Ranking substitutions in a minibinder against Thiamine S protein

The target is Thiamine S protein from Chitinophagaceae, possibly one domain of it: MPVQVIVFGQLTDILGHQPITMDDAPDTGTLIKELNQRYPALEKAPYIIAVDKTIVNGNVLLTGNNTVALLPPFAGG

The starting binder is: MSALQRRKLREALRFIRQVRNYYRRTMLRQARRIKNSPKSTKADVRRLMREKRQTKADVKEFSRRMLAEVQ

In silico complex, binder last:
Amino acid sequence: MPVQVIVFGQLTDILGHQPITMDDAPDTGTLIKELNQRYPALEKAPYIIAVDKTIVNGNVLLTGNNTVALLPPFAGG
Amino acid sequence: MSALQRRKLREALRFIRQVRNYYRRTMLRQARRIKNSPKSTKADVRRLMREKRQTKADVKEFSRRMLAEVQ
Repeated sequence: MPVQVIVFGQLTDILGHQPITMDDAPDTGTLIKELNQRYPALEKAPYIIAVDKTIVNGNVLLTGNNTVALLPPFAGG
Repeated sequence: MSALQRRKLREALRFIRQVRNYYRRTMLRQARRIKNSPKSTKADVRRLMREKRQTKADVKEFSRRMLAEVQ
């Protein structure tokens, strides 16, 4: 089940400007674990997560054809 | 404006609102921490003001990107 990952702001320095396709991620927790393995610098970067244009808290199931956005902190930190 | 463009615009504005509200809540929380701390300094206030300016700029850029997708 493919998921598109897009990033904004300073996270493009870590993940690049192009969407990343991730397969076999059943939830946001698994997706982030796989991204951290591919892009270790992401583990130390703060951000919030949006799924299909909705900001989410905690672990959220991914049902295929989702777009996951990683939004960097704008307020401090 | 077409029905498709109106739908895309509504979705973009909703997303922008959610992001803006998230960062506003974060800034309010940070300001309350500084107000309630007996050890707050002038440096803490200056940092908050810098972060507020940066947040405004980041939200503006995020909004621009989201609205560009309406095309």

All structures here, and all verdicts on binding, are computed rather than measured.

1. The first round combines p.Tyr22Phe in the binder's helix 1 with p.Glu69Leu in helix 2. The starting baseline cannot be placed reliably on the target, so the old contacts are unknown. The variant is predicted to bind less strongly. Its placement is also uncertain, leaving no structural explanation.

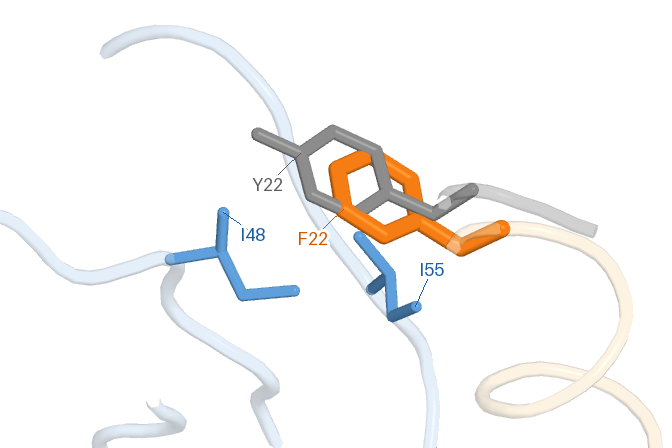
Binder p.Tyr22Phe near target Ile48 and Ile55, with the old side chain gray, the new one orange and target residues blue. In every panel, a dashed line is a polar contact in that particular model; the text follows the consensus of the predictions, so the two can differ.

2. Next come p.Glu11Arg and p.Val19Leu in helix 1, again without known contacts. The binder bearing them is expected to stick worse than the baseline. It has no dependable pose either, so the cause stays open.

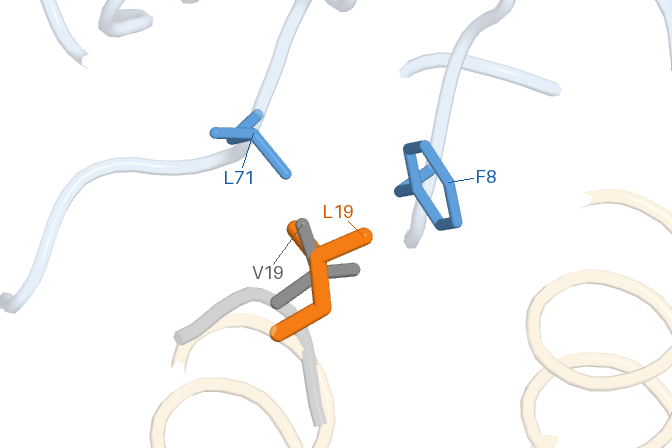
Binder p.Val19Leu near target Phe8 and Leu71, with the old binder laid onto the new pose.

3. This round changes both helices of the still unplaced baseline, with p.Met27Ile and p.Phe62Val. The pair greatly boosts predicted affinity and is carried forward. A defined pose appears, with binder Ile27 against target Phe74 and binder Val62 against target Phe8. Compact, branched side chains may fit these rings better, though neither substitution can be credited alone.

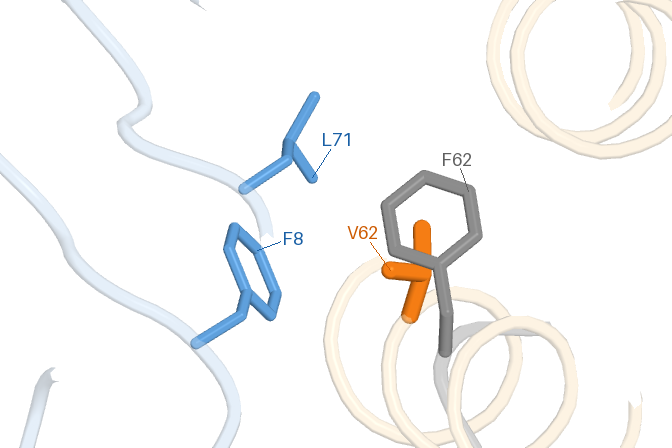
Binder p.Phe62Val beside target Phe8 and Leu71.

4. In helix 1, p.Val19Phe enlarges a residue resting on target Leu71, while p.Arg33Met replaces one with no lasting target contact. This is likely a large setback. The modelled pose becomes unreliable, possibly because a phenyl ring cannot fit where valine sits.

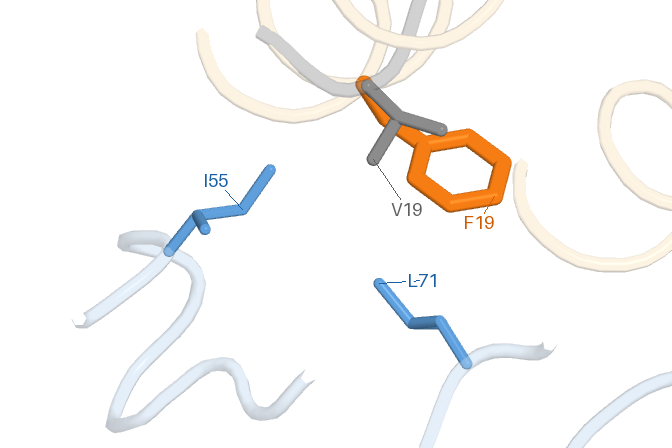
Binder p.Val19Phe near target Ile55 and Leu71.

5. Here p.Glu11Gln alters a residue grazing target Lys53, and p.Met66Gln a helix 2 residue lying against target Phe8. As far as predicted binding goes, the pair is detrimental. Binder Gln11 leans on target Lys53 and binder Gln66 hydrogen-bonds to it, which may not repay the lost nonpolar contact with the ring.

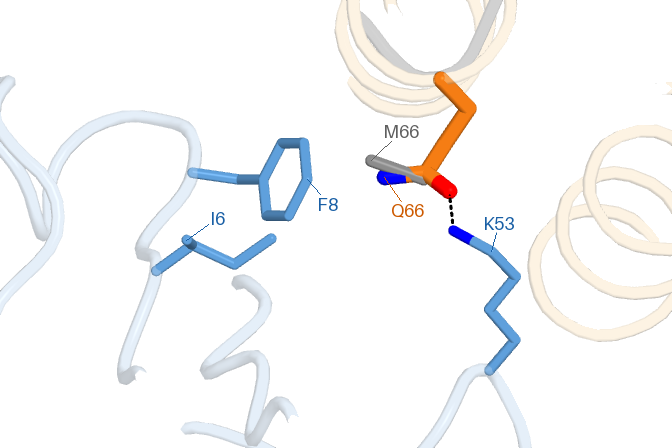
Binder p.Met66Gln with target Ile6, Phe8 and Lys53.

6. This round pairs p.Arg33Asp with p.Glu61Asn. Binder Arg33 has no consistent partner, whereas Glu61, in helix 2, lies against target Phe8 and hydrogen-bonds to the target's Gly9 backbone. Placed in the baseline, the pair seems unfavorable to modelled binding. Binder Asn61 only brushes those residues, perhaps being too short to keep the hydrogen bond.

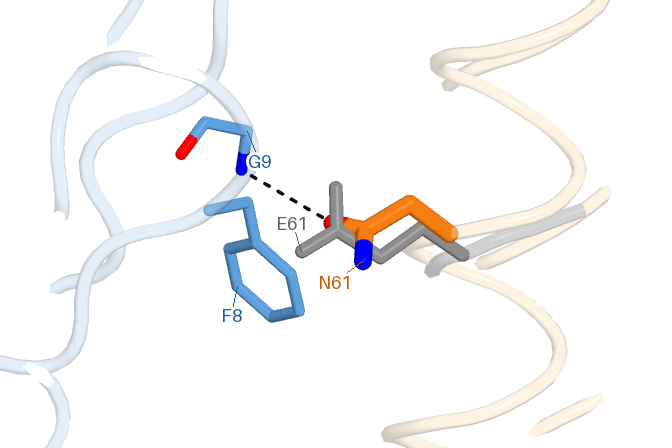
Binder p.Glu61Asn beside target Phe8 and Gly9.

7. On its own, p.Glu51Gly removes a helix 2 side chain that meets target Phe74 and Ala75. The variant is predicted to bind more strongly and becomes the baseline. Glycine hardly touches this loop, but binder Gln30 and Leu48 now reach target Phe74. Removing a charged side chain plausibly lets the ring settle between the helices.

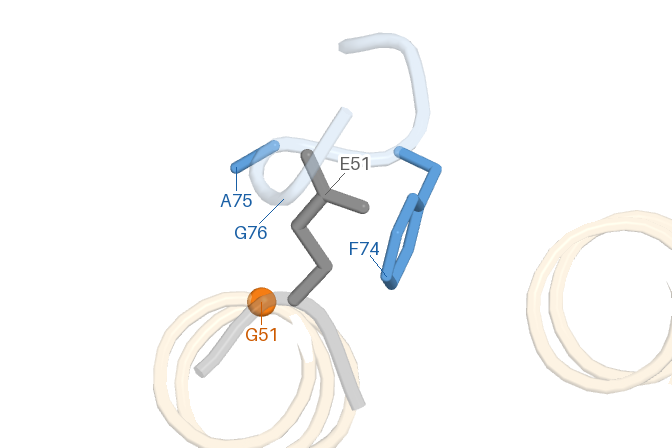
Binder p.Glu51Gly beside target Phe74, Ala75 and Gly76.

8. Next are p.Phe15Trp and p.Arg65Lys. Binder Phe15, in helix 1, sits on target Ala50, Lys53 and Leu71. Binder Arg65, in helix 2, contacts target Phe8 and hydrogen-bonds to the target's Val7 backbone. The binder bearing both is expected to stick far worse than the baseline. No trustworthy pose remains. Tryptophan may be too bulky, or lysine a poor stand-in for the flat guanidinium group.

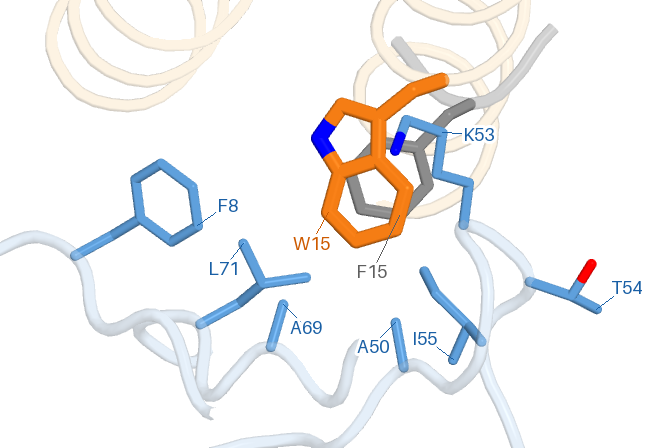
Binder p.Phe15Trp among target residues including Ala50, Lys53 and Leu71.

9. In helix 1, p.Gln18Leu replaces an amide hydrogen-bonded to the backbone of target Lys53 and Ile55, while in helix 2, p.Thr55Leu changes a residue skimming target Phe74. The pair severely compromises predicted affinity. Binder Leu18 and Tyr22 meet target Ile55, but binder Leu55 finds no steady partner, and binder Tyr23 and Met66 lose target Phe74 and Phe8, respectively. Leucine's inability to replace those hydrogen bonds probably contributes.

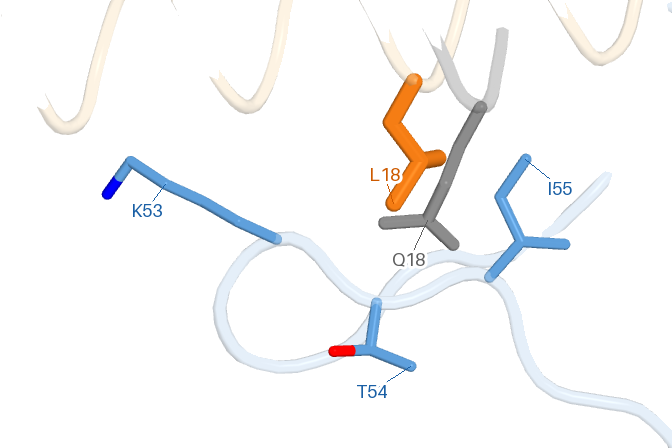
Binder p.Gln18Leu with target Lys53, Thr54 and Ile55.

10. In helix 1, p.Tyr22His and p.Ile27Phe change residues touching target Ile48 and Phe74, respectively. This is likely an improvement, and both join the baseline. Binder His22 spans target Ile48 and Ile55. Binder Phe27 stays on target Phe74, which gains binder Thr55 as a neighbor and loses binder Gln30. Contact between aromatic rings may help, but the two effects are not separated here.

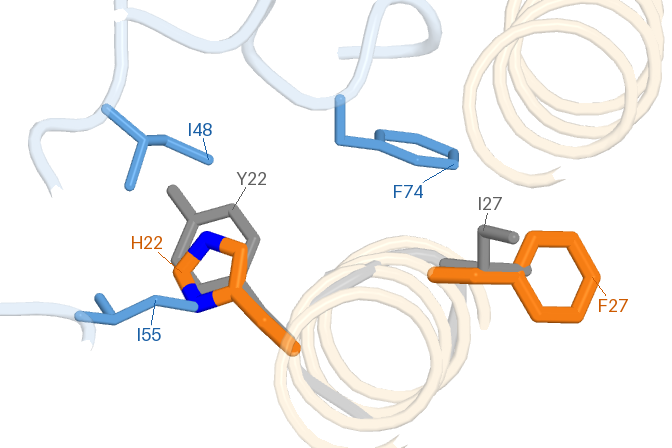
Binder p.Tyr22His and p.Ile27Phe with target Ile48, Ile55 and Phe74.

11. Now p.Phe15Ser removes the ring covering target Ala50, Lys53 and Leu71, and p.Lys52Ala trims a helix 2 residue glancing off target Phe74. For predicted binding, the pair is highly detrimental. The binder loses its defined placement, plausibly because small, polar serine cannot cover that patch.

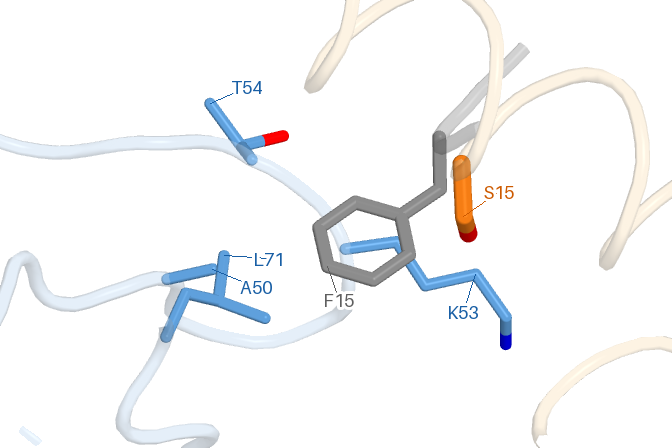
Binder p.Phe15Ser near target Ala50, Lys53, Thr54 and Leu71.

12. The same ring is replaced alone in p.Phe15Asp. In the baseline, this appears very unfavorable to computed binding. The pose is again uncertain. Although aspartate could in principle pair with target Lys53, the site apparently needs nonpolar surface more.

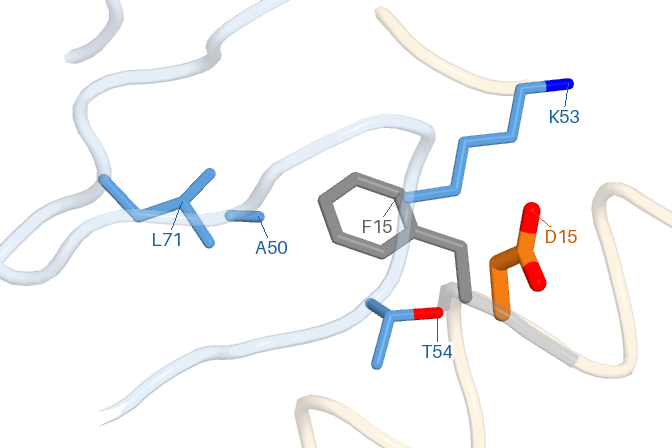
Binder p.Phe15Asp near target Ala50, Lys53, Thr54 and Leu71.

13. With p.Val19Glu, a charge replaces a side chain lightly touching target Ile55 and Leu71. The variant is predicted to bind much less strongly. It cannot be positioned with confidence, and burying a carboxylate beside two aliphatic residues is the likely cost.

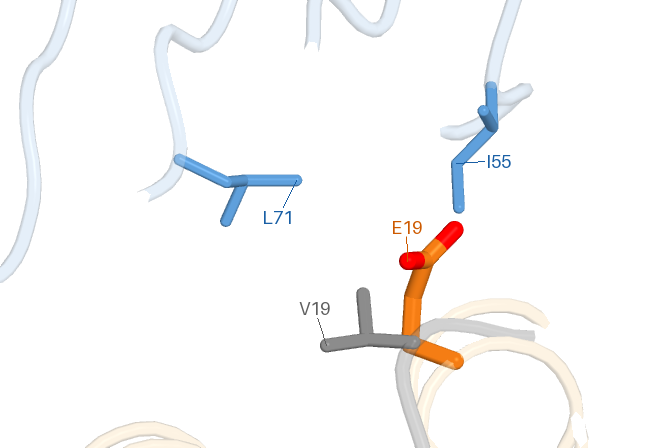
Binder p.Val19Glu near target Ile55 and Leu71, with the variant laid onto the earlier design's pose.

14. This round joins p.Phe15Tyr, on the target's Ala50, Lys53 and Leu71 patch, with p.Gln18Met, at the amide that grips the target backbone and touches target Thr54 and Ile55. The binder bearing both is expected to stick far worse. Binder Tyr15 keeps only target Lys53, and binder Met18 meets target Lys53 and Ile55 without hydrogen bonds. Binder Glu11 gains a salt bridge to target Lys53 and binder Val19 settles on target Leu71, but binder Tyr23 and Met66 leave target Pro73 and Phe8. The added hydroxyl, the missing amide or both could be responsible.

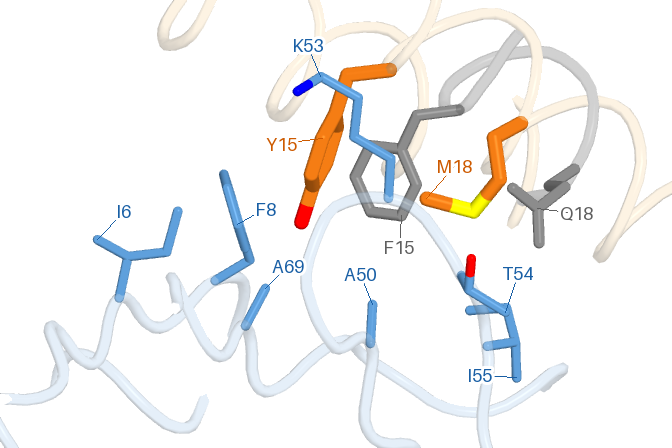
Binder p.Phe15Tyr and p.Gln18Met among target residues including Ala50, Lys53, Thr54 and Ile55.

15. In helix 1, p.His22Tyr restores tyrosine over target Ile48 and Ile55, and p.Thr26Ser trims a residue against target Phe74. The pair leaves predicted affinity about level, so the baseline stays. Both positions keep their partners, and binder Gln30 reaches target Gly77. This hints that binder Phe27 matters more than His22 in round 10.

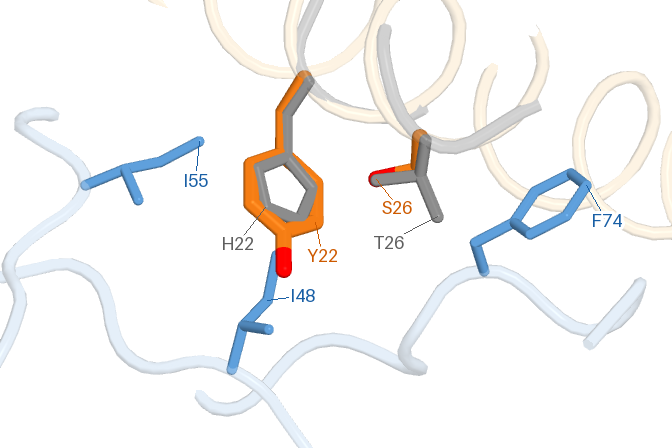
Binder p.His22Tyr and p.Thr26Ser with target Ile48, Ile55 and Phe74.

16. In helix 2, p.Gly51Ala enlarges a residue just brushing target Phe74, Ala75 and Gly76, and p.Val62Ile one resting on target Phe8. This is likely a wash, and neither is kept. Binder Ala51 contacts target Phe74 and Ala75, binder Ile62 adds target Leu71, and binder Gln30 regains target Phe74. Losses may offset this: binder Glu61 and Met66 slip off target Phe8, the methionine moving to target Lys53, and binder Tyr23 leaves target Pro73.

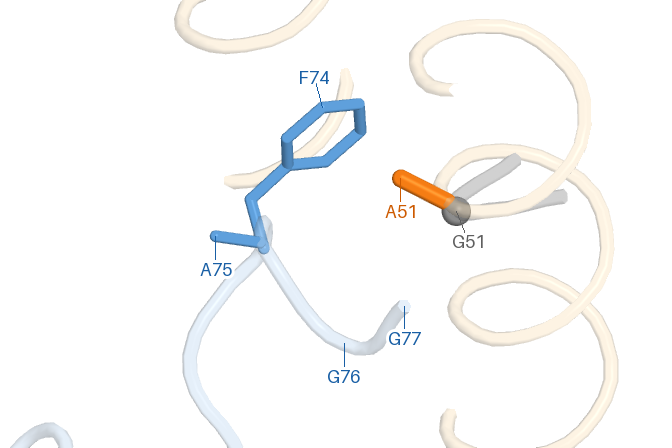
Binder p.Gly51Ala beside target Phe74, Ala75, Gly76 and Gly77.

The best design overall comes from round 10 and carries p.Tyr22His, p.Met27Phe, p.Glu51Gly and p.Phe62Val. It is predicted to bind far better than the start, through a confidently modelled interface. Its sequence is: MSALQRRKLREALRFIRQVRNHYRRTFLRQARRIKNSPKSTKADVRRLMRGKRQTKADVKEVSRRMLAEVQ

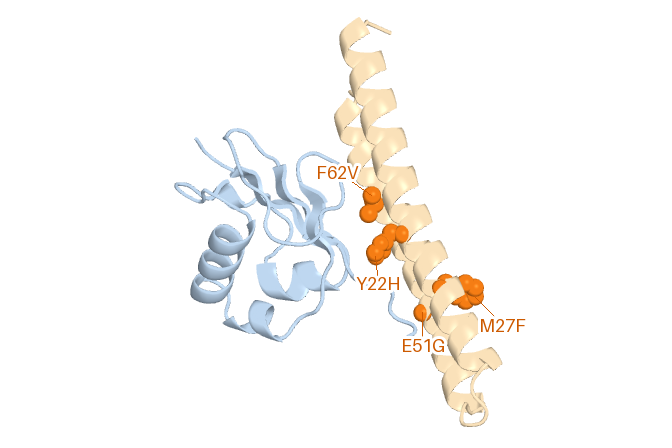
The whole final complex, with the target pale blue, the binder pale orange and side chains that differ from the start as orange spheres.

The predictions favor a binder that covers three areas of this target. Around target Ala50, Lys53, Ile55 and Leu71, they favor binder Phe15, a small nonpolar residue such as Val19, and Gln18, which joins binder Arg14 in hydrogen-bonding to the target backbone. Histidine or tyrosine at binder position 22 covers target Ile48 and Ile55.

Target Phe74 is best surrounded by binder Tyr23, Thr26, Phe27, Leu48 and Thr55, with glycine or perhaps alanine at binder position 51 to leave room. At target Phe8, the predictions favor valine or isoleucine at binder position 62, flanked by binder Met66 and by Glu61 and Arg65, which reach the target backbone.

The clearest things to avoid are acidic side chains at binder positions 15, 19 and 51. Paired substitutions also argue, less directly, against extra bulk at 15 or 19, against giving up the backbone hydrogen bonds from 18 or 61, and against replacing binder Arg65.